Designing a nanobody against a Microbacterium DUF3846 protein

Our target is a DUF3846 domain-containing protein from Microbacterium, or possibly one domain of it, with this sequence: MPWGIYVPADEAAPLEFRLFGQYTDYQEAVGGSFQPVELKTFGADIYVNEEGKVNELPLNRRATLMLWVIERAWRNEDTLVGDAVIIGSPNDEGDTQDVPGELVTLLMKTEIYKYDVETIEKEGKWYGNQRTFDNYFEACNAALGLLDRWALASDVRVIAR

Our binder is a nanobody of 115 residues, which starts as: QVQLQESGGGLVQAGGSLRLSCAASGSISGLGLVTWYRQAPGKQREWVATMLDDGEIFYASSVEGRFTLSRDNAKNTVYLQMNSLKPEDTAVYYCNLHLNGEYYWGQGTQVTVSS

Computed backbone of the complex, before any changes:
Amino acid sequence: MPWGIYVPADEAAPLEFRLFGQYTDYQEAVGGSFQPVELKTFGADIYVNEEGKVNELPLNRRATLMLWVIERAWRNEDTLVGDAVIIGSPNDEGDTQDVPGELVTLLMKTEIYKYDVETIEKEGKWYGNQRTFDNYFEACNAALGLLDRWALASDVRVIAR
Amino acid sequence: QVQLQESGGGLVQAGGSLRLSCAASGSISGLGLVTWYRQAPGKQREWVATMLDDGEIFYASSVEGRFTLSRDNAKNTVYLQMNSLKPEDTAVYYCNLHLNGEYYWGQGTQVTVSS
């Protein structure tokens, strides 16, 4: 019975670490049938309502910013709407796993964040500076804004300071 | 039309210091994003440091702690203060300005650090 992170679309509501004891717990969290969006870097999925855009559910800005930082293929291509659940990707037997501990630490147990940038001239090297943030999602927003302003910047990441 | 002029290069012993200048002139209403590059003979051009239009700065790891970017907006000039110079810092240093969607380059200034 996996533990996951609930990410409400309402930004005033905090993230919640929850036990998803039954399949219907996911459906109740997202407000209907759900589909996975993969966070390949972390071995995790984001569950969102599969009819969320048809039903005009509100933008989930936090989930969208996180997706765009983590999975560059999604940047500026699509958004996530409605309440979301971060969960571990299924194992070889198809069983959903606990949300990776790395994500729990990053999203729920970290007080200070920074971003790093990769440049088109030196793959595999991350460059940072002294700028810090006390909110993961504001760090994501700033990092994505850097990609818009700096042509040499090819990728970003948000990490714990 | 914008022109860039680098200056301040020269010969210096290891451990020494130099200050490079990149002065912009012509039809310019301010500095945009300014980048220093360097190129040693037979090597690829290497990014050194960038100052973004909001003043945020990034340094390459090989120079962080030794090099400092600054600017004088009244003179449309960016400075690269290079301290604790090493022989591997020997290169032609180029200034690049990104302003209003256009890129401008200087001709470069030679820095030679003797051991």

Numbering runs sequentially along each chain, without an antibody scheme. All structures and binding effects here come from computation, and none has been measured.

The site on the target combines strand residues Y115, V117 and T119, helix residues L146 and R149, and loop residues including E121, Y127, N129, R131 and W150. It offers aromatic and aliphatic surface alongside charged groups, and the starting nanobody meets it largely through its second binding loop, CDR2.

Would changing the binder's L to T at position 52 and F to P at position 58 hurt its hold on the target? Yes, it is predicted to hurt badly. In CDR2, L52 rests on the target's L146, R149 and W150, while F58 lies against a broad patch including V117, Y127, L146 and W150. The mutant cannot be placed reliably. Lost hydrophobic bulk is a plausible cause, though we cannot separate the two mutations.

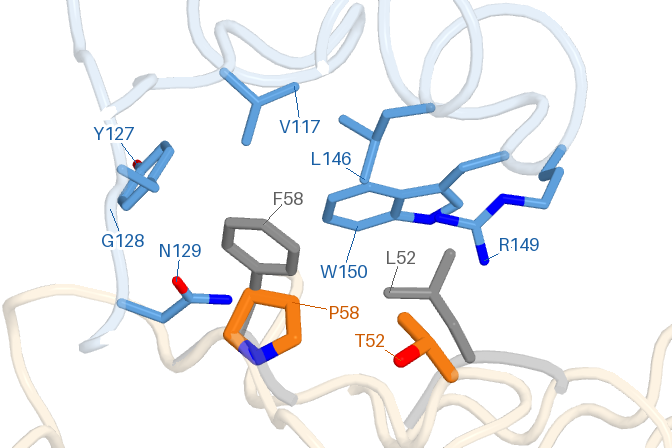
F to P at 58 and L to T at 52, overlaid on the earlier pose, with old side chains gray, new ones orange, and target residues including Y127, L146 and W150 blue. Throughout, dashed lines are the polar contacts of just the one model drawn; the discussion ignores those that don't recur across predictions.

Rank a mutant with L to S at position 33, F to L at position 58 and Y to L at position 59 against the start: which binds more strongly? The start, by a wide predicted margin. The binder's L33, in CDR1, shares the target's W150 with F58, whereas Y59 only grazes the target's Y127. No dependable pose emerges, perhaps because two side chains covering W150 shrink together.

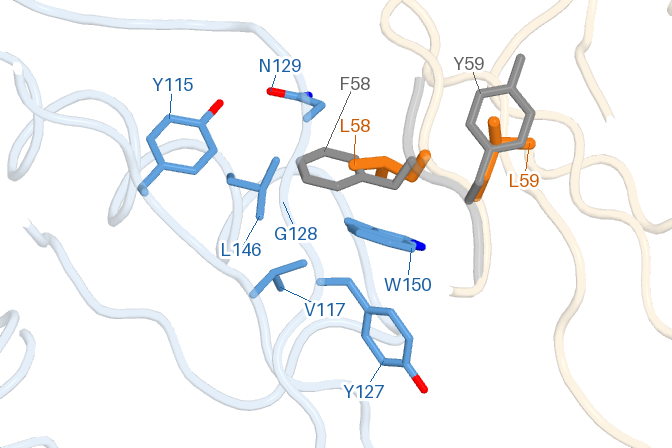
F to L at 58 and Y to L at 59, overlaid on the earlier pose, with target V117, Y127 and W150.

Is binding enhanced by T to V at position 35, D to V at position 54 and F to Y at position 58? No, it is predicted to be greatly diminished, and the pose becomes uncertain. T35 has no steady contact, but D54 forms a salt bridge with the target's R149, which valine cannot do. Tyrosine also brings a hydroxyl to a largely hydrophobic patch. Either could contribute.

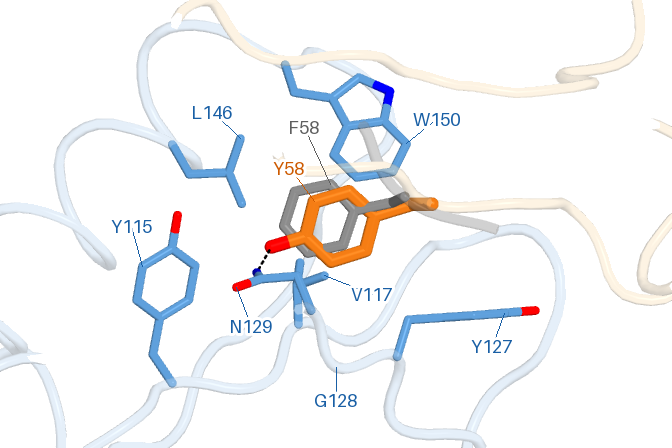
F to Y at 58, with target Y115, Y127, L146 and W150.

Suppose the start acquires L to I at position 33 and E to R at position 102: which way does binding move? Upward, the prediction says, and both mutations are carried forward. Isoleucine branches nearer the backbone, and it leans on the target's R149 where leucine leans on W150. Position 102, in CDR3, makes no lasting contact as either residue, so the source of the gain stays unclear.

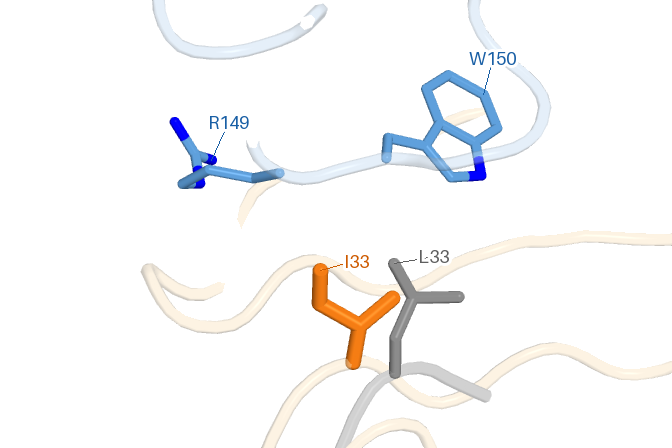
L to I at 33, with target R149 and W150.

Would L to M at position 52, E to P at position 56 and H to K at position 98 hurt the best design so far? No, they are actually predicted to help, and all three stay. Flexible M52 keeps leucine's contacts with the target's L146 and W150 and reaches R149, which L52 no longer does in this background. K98, in CDR3, hydrogen-bonds to the backbone of R149, a residue histidine scarcely reaches. P56 rests on the target's N129, giving up glutamate's hydrogen bonds to Y115 and N129 and its salt bridge with R131.

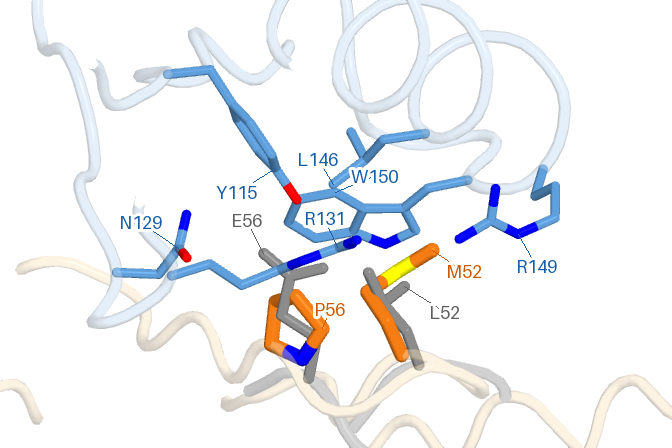
E to P at 56 and L to M at 52, with target N129, R131, R149 and W150.

Set Y to I at position 59 against the best design so far: which binds more strongly? The mutant is predicted to be stronger, so we keep I59. Both side chains merely brush the target's Y127, but the binder's nearby S61 gains a backbone hydrogen bond to it. The benefit may therefore be indirect, through how this stretch of chain settles.

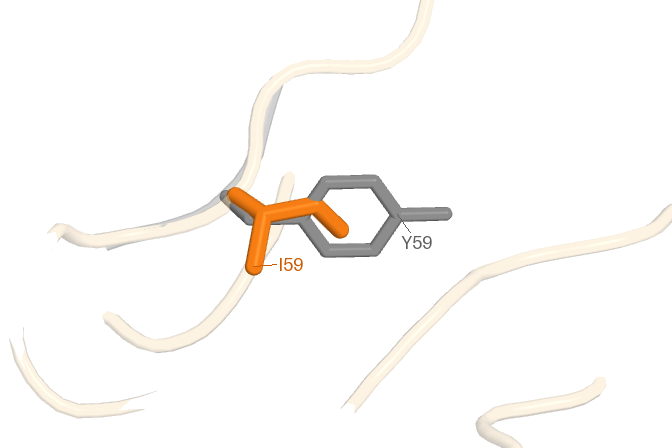
Y to I at 59, with no target residue near enough to draw.

Is binding enhanced by returning P to E at position 56? No, predicted binding falls sharply. Proline now sits against the target's N129 and R131. Glutamate recovers its hydrogen bonds to Y115 and N129 and its salt bridge with R131, yet the binder's T50 and S61 lose their respective hydrogen bonds to the target's W150 and E121. Proline's restricted backbone may hold CDR2 in a shape that serves the wider interface.

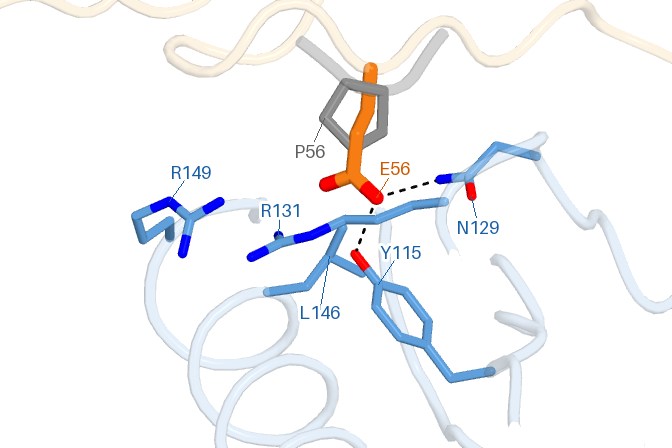
P to E at 56, with target Y115, N129 and R131.

If the best design so far takes D to M at position 54 and P to D at position 56, where does binding go? Steeply downward, by the computation. D54 pairs with both R131 and R149 of the target, while methionine hardly meets R149. D56 bonds to the target's Y115 and R131, apparently too little compensation for losing both the charge at 54 and the proline.

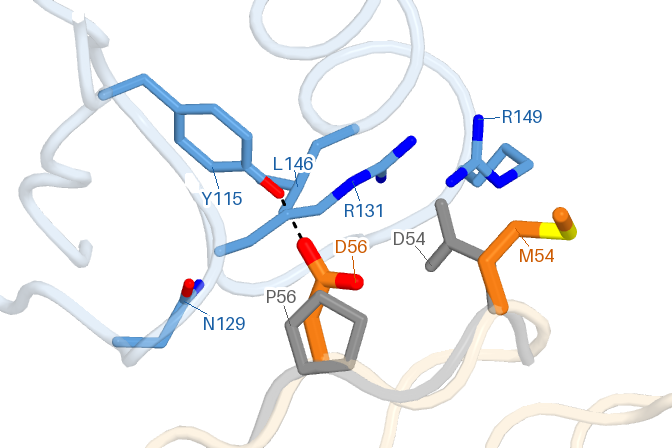
P to D at 56 and D to M at 54, with target Y115, R131 and R149.

Would I to W at position 33 hurt how the binder sticks? Yes, a large loss is predicted. Isoleucine fits against the target's R149, while the tryptophan mutant finds no convincing placement. Its double ring may be too large for a space that accepts leucine and isoleucine.

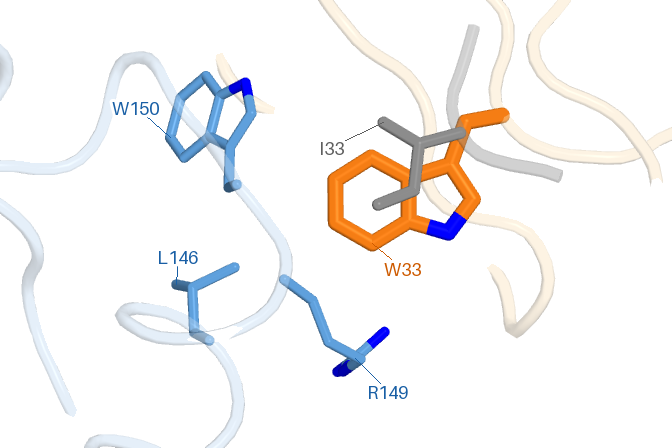
I to W at 33, with target L146, R149 and W150.

Which binds more strongly, a mutant with P to R at position 56 or the best design so far? The best design so far is predicted to be much stronger. Proline's contacts include the target's R131, so arginine would put like charges together while also freeing the backbone. With no trustworthy pose for the mutant, that remains an inference.

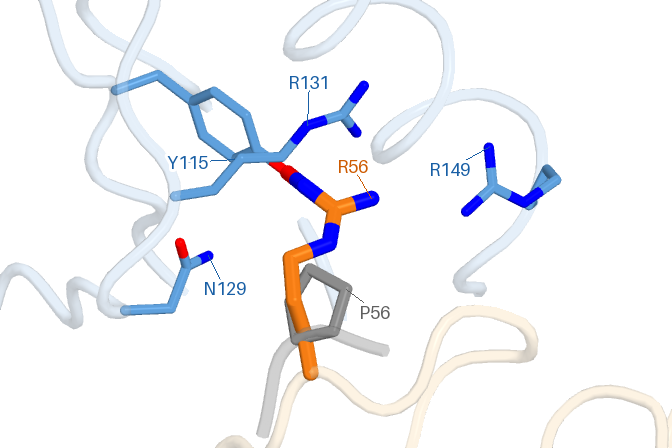
P to R at 56, with target N129, R131 and R149.

Is binding enhanced by M to L at position 52, P to D at position 56 and K to Y at position 98? No, it is computed to be much diminished. L52 loses methionine's contact with the target's R149, and Y98 loses lysine's hydrogen bond there. D56 again bonds to the target's Y115 and R131, but the binder's T50 and S61 lose their hydrogen bonds, echoing glutamate at 56.

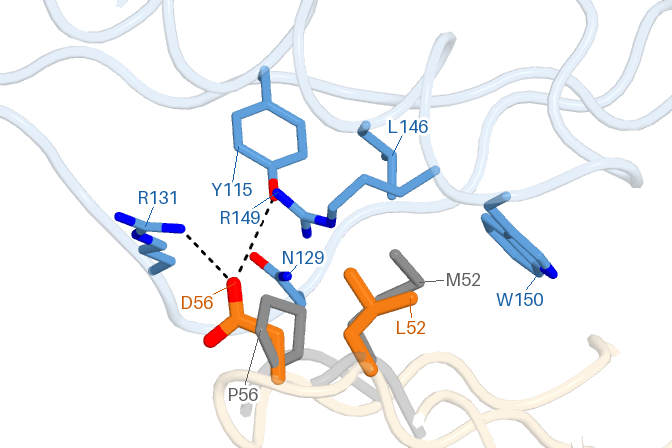
M to L at 52 and P to D at 56, with target Y115, R131, R149 and W150.

Imagine F to L at position 58 with K to R at position 98: which direction does binding take? Far downward, according to the prediction, with no settled pose. Leucine probably cannot cover the target's V117, Y127, L146 and W150 as the ring does, though arginine might also disturb the hydrogen bond from 98 to the target's R149.

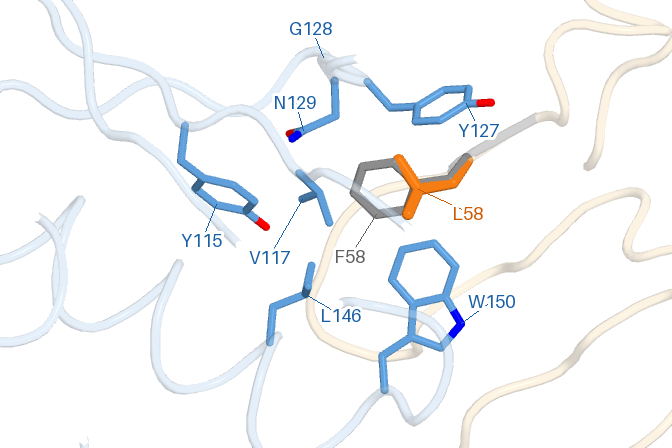
F to L at 58, overlaid on the earlier pose, with target V117, Y127, L146 and W150.

Would T to S at position 50, P to Y at position 56 and I to L at position 59 hurt? Yes, they are predicted to. S50 still touches the target's W150 but lacks threonine's hydrogen bond. Y56 lies on the target's Q130 and R131, leaving N129, and L59 stays marginal. Elsewhere the binder's I33 and F58 gain contacts while W47 and M52 lose some, suggesting a shifted, poorer fit.

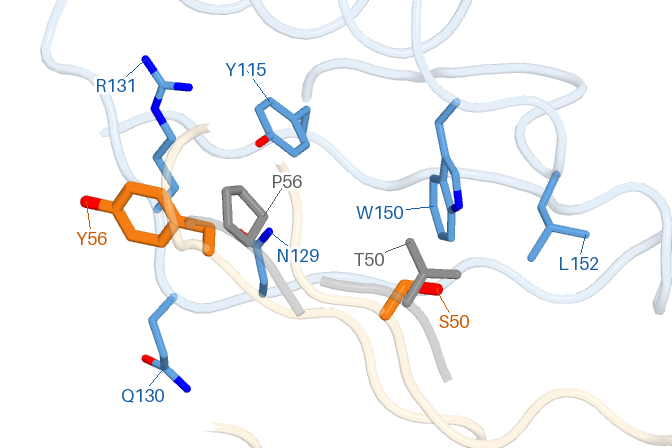
P to Y at 56 and T to S at 50, with target N129, Q130, R131 and W150.

Rank I to R at position 33, T to S at position 35 and I to W at position 57 against the best design so far: which holds more tightly? The best design so far, by a large computed margin. T35 and I57 only skim the target, while I33 touches its R149. The mutant's placement is unresolved, but repulsion between arginines or crowding by tryptophan could be responsible.

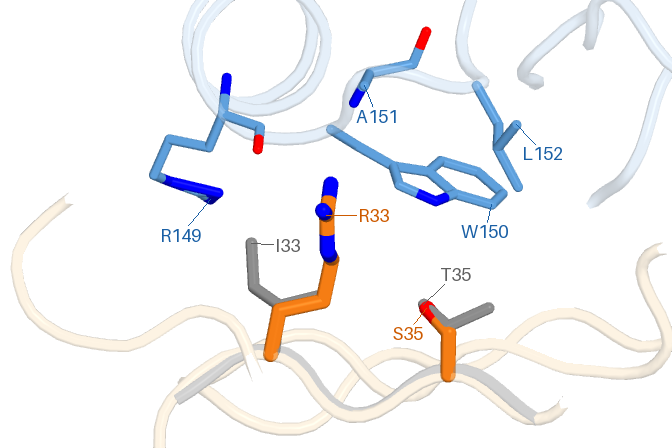
I to R at 33 and T to S at 35, overlaid on the earlier pose, with target R149, W150 and L152.

Is binding enhanced by D to R at position 53? No, it is expected to be far weaker, and no reliable pose appears. D53 forms a salt bridge with the target's R149, so reversing the charge probably turns attraction into repulsion.

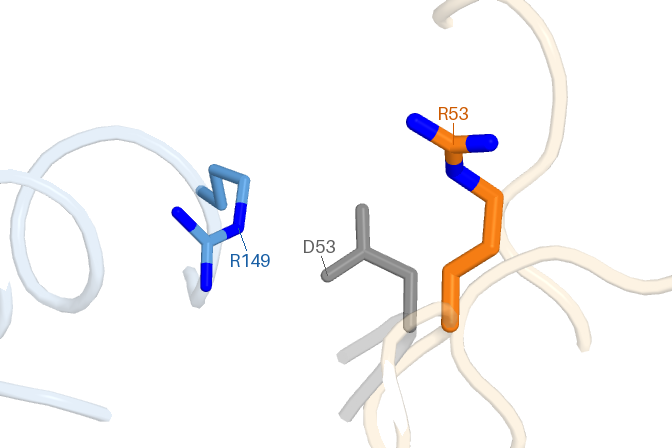
D to R at 53, with target R149.

The best design overall carries I33, M52, P56, I59, K98 and R102. It is predicted to bind far better than the start, with moderate confidence in its modelled interface, and it reads: QVQLQESGGGLVQAGGSLRLSCAASGSISGLGIVTWYRQAPGKQREWVATMMDDGPIFIASSVEGRFTLSRDNAKNTVYLQMNSLKPEDTAVYYCNLKLNGRYYWGQGTQVTVSS

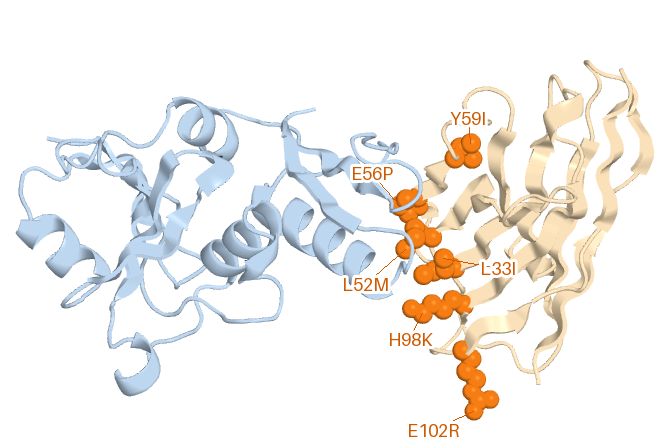
The final complex, with the target pale blue, the binder pale orange, and side chains that differ from the start as orange spheres.

So what does this target want? The predictions favor hydrophobic cover over its Y127, L146 and W150, supplied by the binder's aromatic F58 and W47 and flexible M52, with T50 hydrogen-bonding to W150. They favor acidic residues at 53 and 54 facing the target's arginines, and proline at 56. The favored combination also has a moderate aliphatic side chain at 33 and lysine at 98, both meeting the target's R149, although neither gain is tested alone. Isoleucine at 59 seems to help indirectly, while the framework's S61 bonds to the target's E121 and Y127, and its E64 pairs with the target's K125.

The predictions disfavor tryptophan at 33, arginine at 53 or 56, and every combination tried that replaces F58. They also disfavor an acid in place of P56, however attractive its new bonds look, so judge each mutation by what happens across the whole interface.